The starting design is a 75-residue minibinder that lays two helices against a CRM domain-containing protein from the TACK group of archaea.

Target (possibly one domain of the protein): MDKKLRKLKEMVQQRSADVIIGKKGVYEGIINEIKRRLEQKGIIKVKLLKSCIAVEGKDRKELAKYIAQLVNAQLLDIRGRTFVLYKPKEKIRSKHRSKENKFFM

Starting binder: DEEIVTPASLAAFIRHRLGDFRLIREAYQEQVRAGKASREVRRQYVQLFIDHVRNFLRLLRRKLRLFRRHRRRAQ

This is the structural model for those sequences.
Amino acid sequence: MDKKLRKLKEMVQQRSADVIIGKKGVYEGIINEIKRRLEQKGIIKVKLLKSCIAVEGKDRKELAKYIAQLVNAQLLDIRGRTFVLYKPKEKIRSKHRSKENKFFM
Amino acid sequence: DEEIVTPASLAAFIRHRLGDFRLIREAYQEQVRAGKASREVRRQYVQLFIDHVRNFLRLLRRKLRLFRRHRRRAQ
């Protein structure tokens, strides 16, 4: 792991979670929120309440890996019921360039 | 705390688990739209789907076992 990324990860681990998942478990709304936060910040901390684990029937490590796959992000760390997701900010597509569209399209 | 299995909670469980398949499909479709759905990526999502089916069946068996146990105690 890159030194800069390791430092950023440790800073994120020291602050409150960006997303908390509770009794509704893993659903479309919370996945969309995680994606939005990753697009904005590149790296976030997610906390799994005990109720989330119960509803999903997966342990904390299984849930972290599952969520990382659902949002197409790298899982950097798992600590207790928290985990850190990373998605490089340089993944912004050039689609806005192609959507500067001439009227003809 | 002891889980109570009712017809309503069972229906909600099934609905939630069906939604999980939609989440998995959408995650794969994102990779397709990004032009990143290589053979290896497709294989990973197939495995994720299979893993989810296994988890669903395991949880369903647990709920049915609890439902039967509670019926016996209520007698």
């Amino acid at each position: 792991m890159d030194k800069k990324l390791r430092k950023l990860k440790e800073m994120v681990q020291q602050r409150s979670a960006d997303v908390i998942i509770g009794k509704k478990g893993v659903y479309e709304g919370i996945i969309n929120e995680i994606k939005r936060r990753l697009e904005q910040k590149g790296i976030i901390k997610v906390k799994l309440l005990k109720s989330c684990i119960a509803v999903e029937g997966k342990d904390r490590k299984e849930l972290a890996k599952y969520i990382a796959q659902l949002v197409n992000a790298q899982l950097l760390d798992i600590r207790g019921r928290t985990f850190v997701l990373y998605k490089p900010k340089e993944k912004i597509r050039s689609k806005h360039r192609s959507k500067e569209n001439k009227f003809f399209m | 705390d002891e889980e109570i299995v009712t017809p309503a909670s069972l229906a909600a469980f099934i609905r939630h688990r069906l939604g999980d398949f939609r989440l998995i499909r959408e995650a794969y479709q994102e990779q397709v739209r990004a032009g990143k759905a290589s053979r290896e990526v497709r294989r990973q999502y197939v495995q994720l789907f299979i893993d989810h089916v296994r988890n669903f069946l395991r949880l369903l068996r647990r709920k049915l076992r609890l439902f039967r146990r509670h019926r016996r105690r209520a007698q």

On the binder's first helix, H16 and R17 engage target E56, with the acidic D20 nearby. Binder L23, I24 and A27 cover a patch that includes target V26, Y27, Y66 and L70, while binder R22 and E30 pair with target E28 and K35. The second helix runs past target Q69, Y66 and G57.

Every structure and effect on binding here is a computed, presumably reasonable guess, not a measurement. Each trial makes replacements in the template, the best design so far, which at first is the starting design.

## Trial 1

Suppose H16A+R17Y+E30S were introduced into the binder. What would happen to its binding? It would probably weaken greatly.

The variant cannot be placed reliably on the target. In the template, binder H16 hydrogen-bonds to target V26 and E56, and binder R17 and E30 form salt bridges with target E56 and K35. The replacements are all uncharged, so the combined loss of polar anchors is a plausible cause.

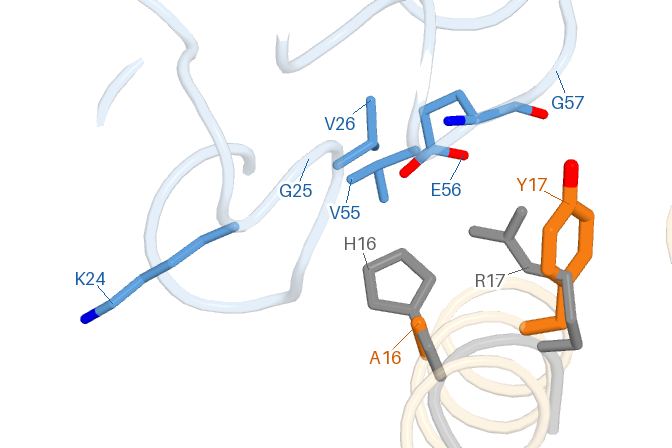
H16A and R17Y overlaid on the template's pose near target V26, V55 and E56, with old side chains gray, new ones orange and target residues blue. Each close-up shows one of several predicted models, with close polar atoms joined by dashes; a bond that most other predictions lack is treated as absent in the text.

## Trial 2

Does R22I+A27F+L59A hurt or help binding? It is predicted to hurt badly.

No dependable pose emerges. Isoleucine cannot keep binder R22's salt bridge with target E28, phenylalanine may crowd the spot where binder A27 meets target L70, and alanine has less reach than binder L59 toward target G57. Any of these could be responsible.

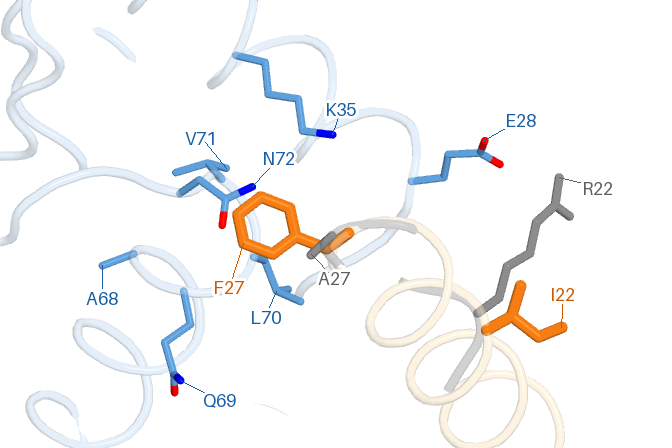
A27F and R22I overlaid on the template's pose near target E28, L70 and N72.

## Trial 3

Does E30Q+L59F reduce binding to the target? Yes, it is expected to.

Binder Q30 still hydrogen-bonds to target K35, but gives up the charge pairing and the bond to target N72. Binder F59 only grazes target G57, where leucine rested. Binder H16 and R58 also lose their bonds to the target backbone, so the damage appears to spread.

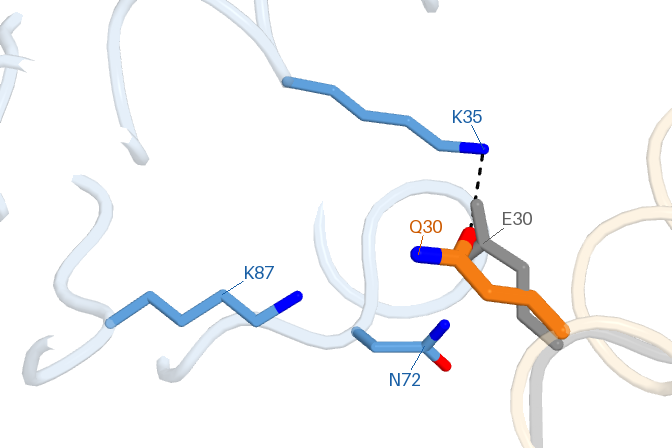
E30Q beside target K35, N72 and K87.

## Trial 4

Can you tell whether R17W+K36W improves or worsens binding? It worsens it sharply in the prediction.

The binding arrangement becomes uncertain. Binder K36, in a loop, had no lasting hold on the target, whereas binder R17 bonded to the backbone of target V55 and E56 and offset E56's charge. That makes the bulky, neutral tryptophan at 17 the likelier culprit.

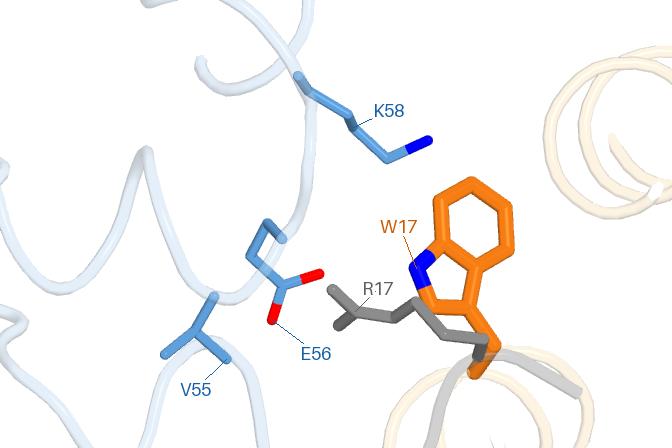
R17W with target V55, E56 and K58.

## Trial 5

Is the H52Y+R58F variant worse at binding than the template? Yes, it is modelled as far worse.

Binder Y52 lies against target K58 and Y66, where histidine only brushed K58. But binder F58 loses arginine's hydrogen bond to the backbone of target G57, and binder H16 lets go of target V26. Added aromatic contact does not seem to compensate.

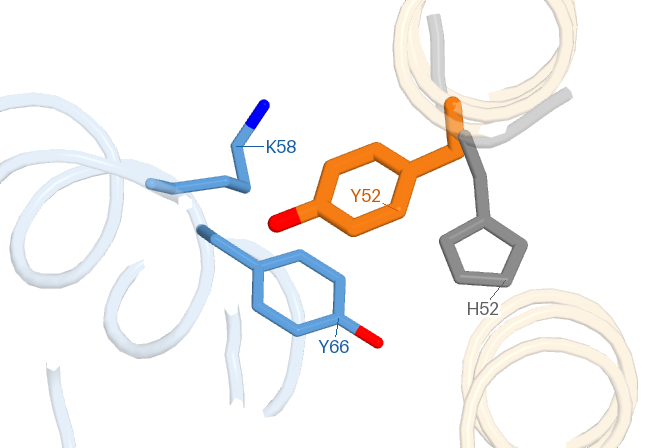
H52Y next to target K58 and Y66.

## Trial 6

Suppose the binder carried R17Q+R22K+E30Q. What would happen? Binding would likely fall steeply.

The replacements look mild, yet no convincing complex forms. The original residues formed salt bridges with target E56, E28 and K35, respectively. Lysine keeps the charge at binder position 22, but the glutamines erase it at 17 and 30, suggesting that polarity alone is not enough.

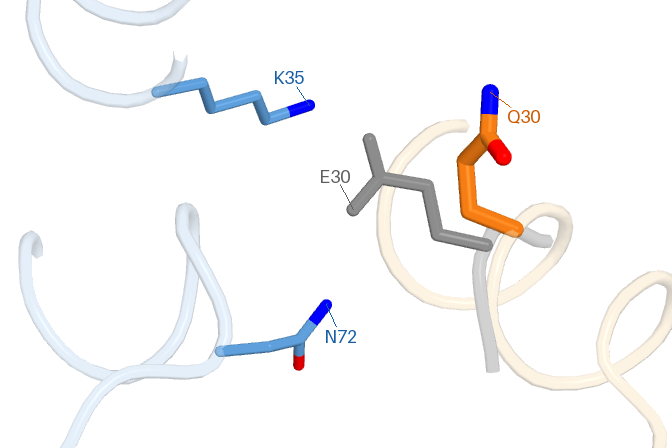
E30Q overlaid on the template's pose by target K35 and N72.

## Trial 7

Does Y45H+L59M hurt or help binding? It helps, according to the prediction, and the variant becomes the template.

Binder H45 gives up tyrosine's hydrogen bonds to target Q69 and N72, and binder Q31 loses its own to N72. Binder M59 rests on target G57, as leucine did. Flexible methionine may fit this stretch of backbone better, but the contacts do not explain the gain.

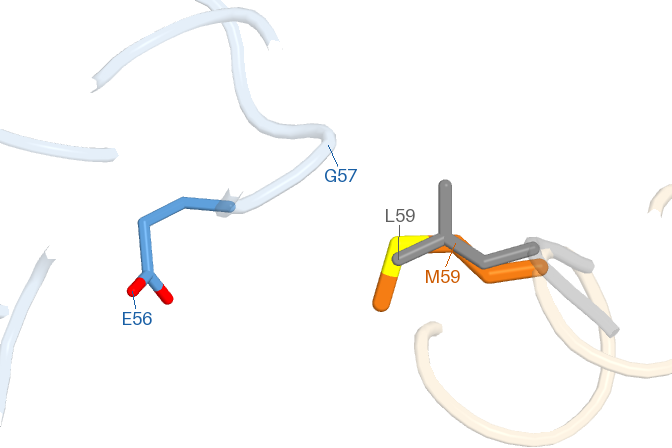
L59M beside target E56 and G57.

## Trial 8

Does I24L+L48F reduce binding? Yes, a reduction is predicted.

Both replacements widen their contacts: binder L24 adds target L70 to Y66, and binder F48 adds target K65 to Y66 and Q69. Meanwhile, a salt bridge that the current template makes between binder K36 and target E90 disappears. Touching more residues need not mean a better fit.

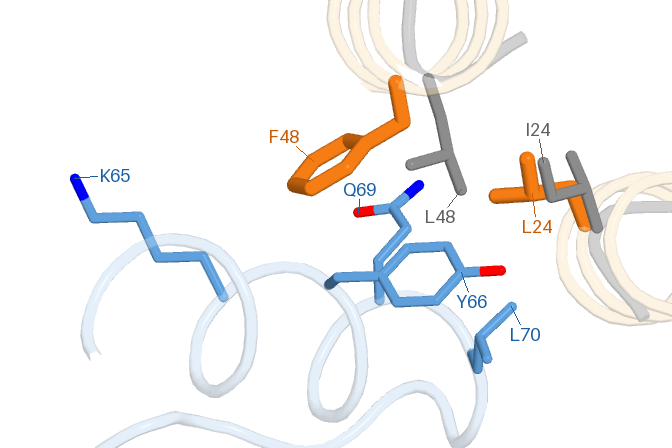
L48F and I24L among target K65, Y66, Q69 and L70.

## Trial 9

Can you tell whether R17E+D20E+H52V improves or worsens binding? It is expected to worsen it greatly.

The variant finds no trustworthy position. Binder E17 turns the charge facing target E56 from positive to negative, and binder E20 keeps another acid nearby, so repulsion is a reasonable inference. Binder H52 had only skimmed target K58 and Y66.

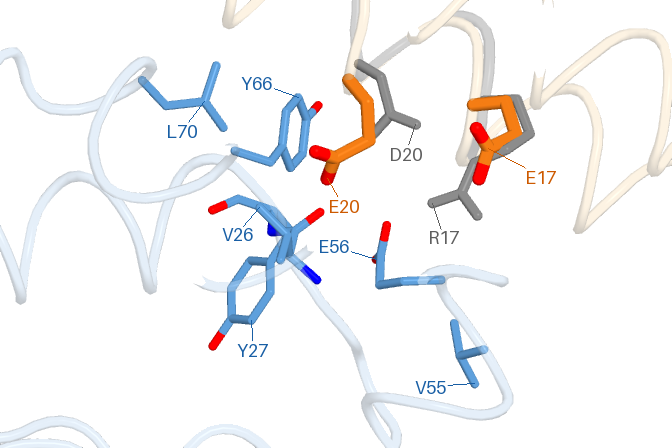
D20E and R17E overlaid on the template's pose near target V55, E56 and Y66.

## Trial 10

Is the K36D+N55Y variant worse at binding than the template? Yes, it is predicted to be worse.

Binder Y55 bonds to the backbone of target E56 and leans on E56 and K58, which asparagine hardly reached in this template. However, binder D36 forfeits the salt bridge with target E90, and binder R17 and L23 lose hold of target V55 and Y27. These losses may outweigh the gains, which include binder R22 pairing again with target E28.

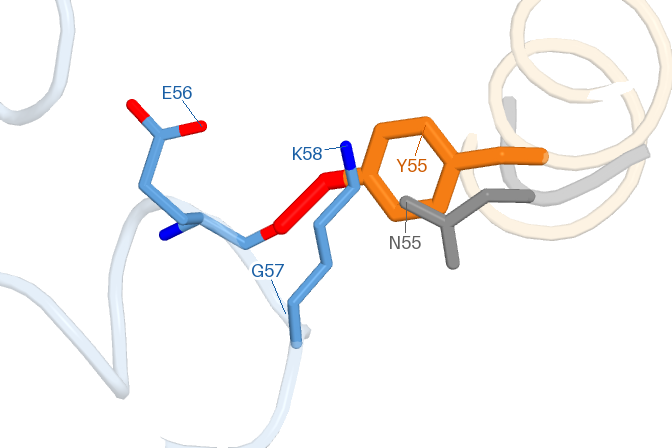
N55Y against target E56, G57 and K58.

## Trial 11

Suppose D20V+Q31L+N55M were introduced. What would happen to binding? It would probably drop a long way.

Binder V20 removes an acid near target E56 but only brushes target V26 and Y66. Binder L31 still meets target N72, and binder M55 settles against target K58. Elsewhere, binder H16, I24 and K36 lose their links to target V26, Y66 and E90, hinting that these greasier side chains shift the binder's seating.

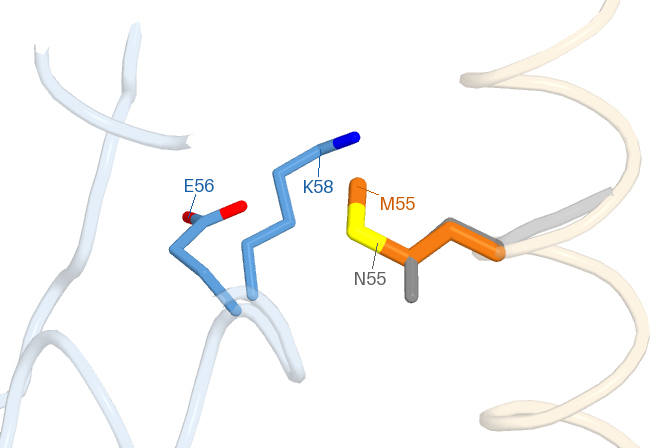
N55M near target E56 and K58, with the old binder laid onto the new pose.

## Trial 12

Does R17K+H70Q hurt or help binding? It is modelled as helping, and both replacements enter the template.

Binder K17 keeps the salt bridge with target E56 and bonds to its backbone instead of V55's, despite lying near the positive target K58. Binder H16 trades its bond to target V26 for closer contact with E56, and binder N55 engages target G57 and K58. Binder position 70 stays off the interface, so lysine is the likelier contributor.

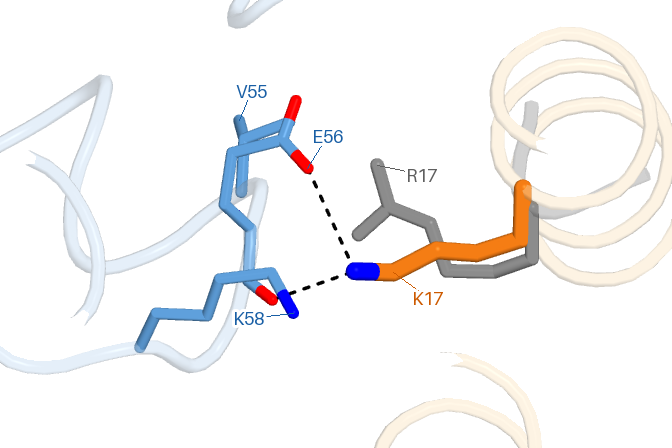
R17K beside target V55, E56 and K58.

## Trial 13

Does H16D+A34E+M59H reduce binding? Yes, heavily, by prediction.

The pose is no longer well defined. Binder H16 and M59 both lay against target E56. Aspartate would bring a repelling charge there, and histidine at 59 is stiffer and more polar than methionine. Binder A34 had no regular partner on the target.

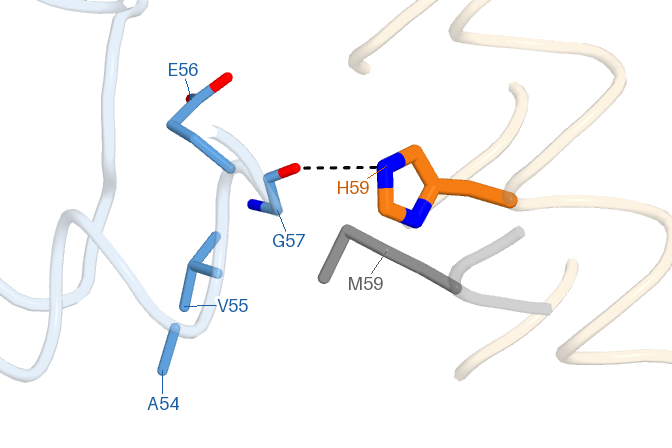
M59H with target A54, V55, E56 and G57.

## Trial 14

Can you tell whether K17V+E26M+H52Y improves or worsens binding? The prediction is much worse binding.

No reliable docking results. Binder E26 and H52 had only glancing contacts, the former with target K35 and the latter with target K58 and Y66. Valine lacks the reach and charge binder K17 offered target E56, making it the main suspect, though H52Y has accompanied a large loss before.

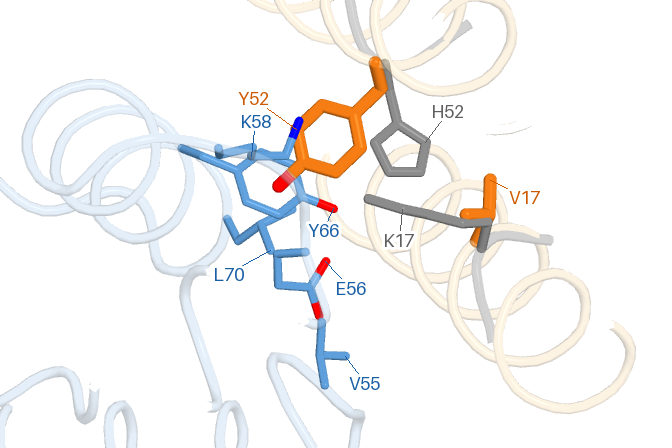
K17V and H52Y overlaid on the template's pose near target E56, K58 and Y66.

## Trial 15

Is the D20G+E26Q+E40A variant worse at binding than the template? No, it is predicted to be better, and it becomes the template.

Binder G20 removes the acid near target E56 and just grazes target Y66. Binder Q26 skims target E28, and binder position 40 stays clear. Less repulsion may explain the gain, but valine also removed the acid at 20 in trial 11, so glycine's small size or the accompanying replacements may matter too.

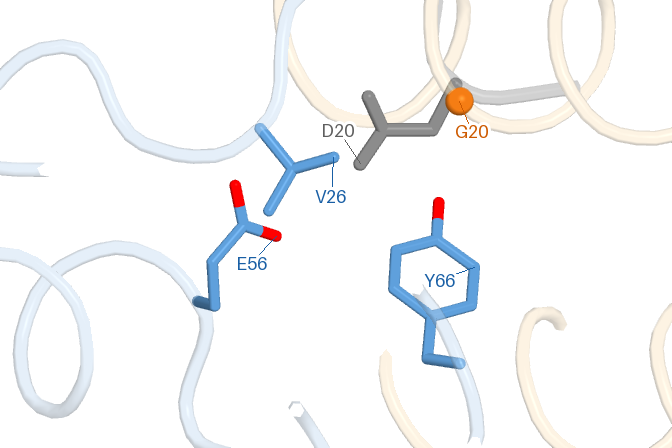
D20G near target V26, E56 and Y66.

## Trial 16

Suppose E30A+Q31R+M59F were introduced. What would happen to binding? It would likely weaken severely.

Binder R31 gains a hydrogen bond to target N72, but binder A30 loses both its own bond there and the salt bridge with target K35. Binder F59 keeps contact with target G57 but not E56. As in trial 3, neutralizing 30 and placing phenylalanine at 59 come together, so their effects cannot be separated.

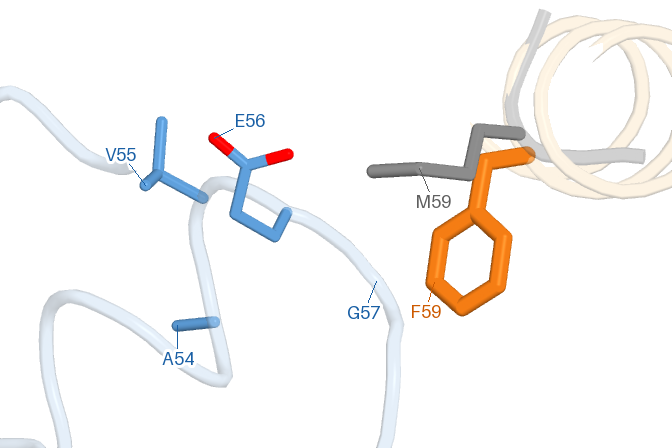
M59F beside target A54, V55, E56 and G57.

## What the target wants

The best design comes from trial 15. It carries R17K+D20G+E26Q+E40A+Y45H+L59M+H70Q and is predicted to bind far better than the start, with a confidently modelled interface.

Final binder: DEEIVTPASLAAFIRHKLGGFRLIRQAYQEQVRAGKASRAVRRQHVQLFIDHVRNFLRMLRRKLRLFRRQRRRAQ

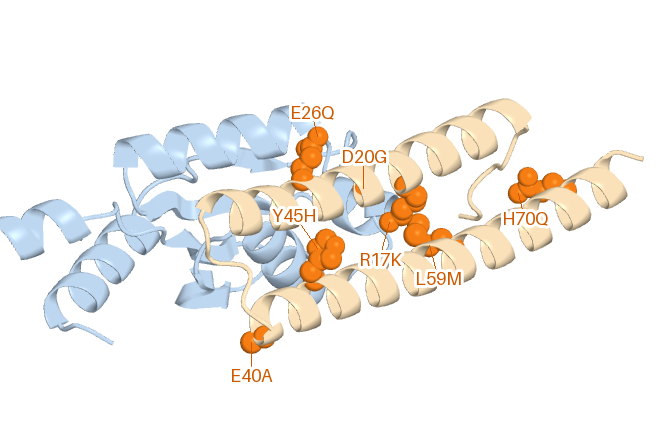
The final complex, with the target pale blue, the binder pale orange and side chains that differ from the start as orange spheres.

No replacement was tried alone, so each preference is an inference. Around target E56, the predictions favor histidine at binder position 16, a long positive side chain at 17, preferably lysine, and a tiny, uncharged residue at 20. Binder N55 and R58 supply hydrogen bonds to the backbone of the target's E56–G57 stretch, and flexible methionine suits position 59.

The target patch around V26, Y27, Y66 and L70 appears well served by the binder's aliphatic L23, I24, A27 and L48. At its edge, the predictions favor keeping binder R22 opposite target E28 and binder E30 opposite target K35 and N72.

They disfavor acids near target E56, loss of charge at binder positions 17 or 30, and added aromatic bulk at 27, 48, 52, 55, 58 or 59, even where it makes new contacts.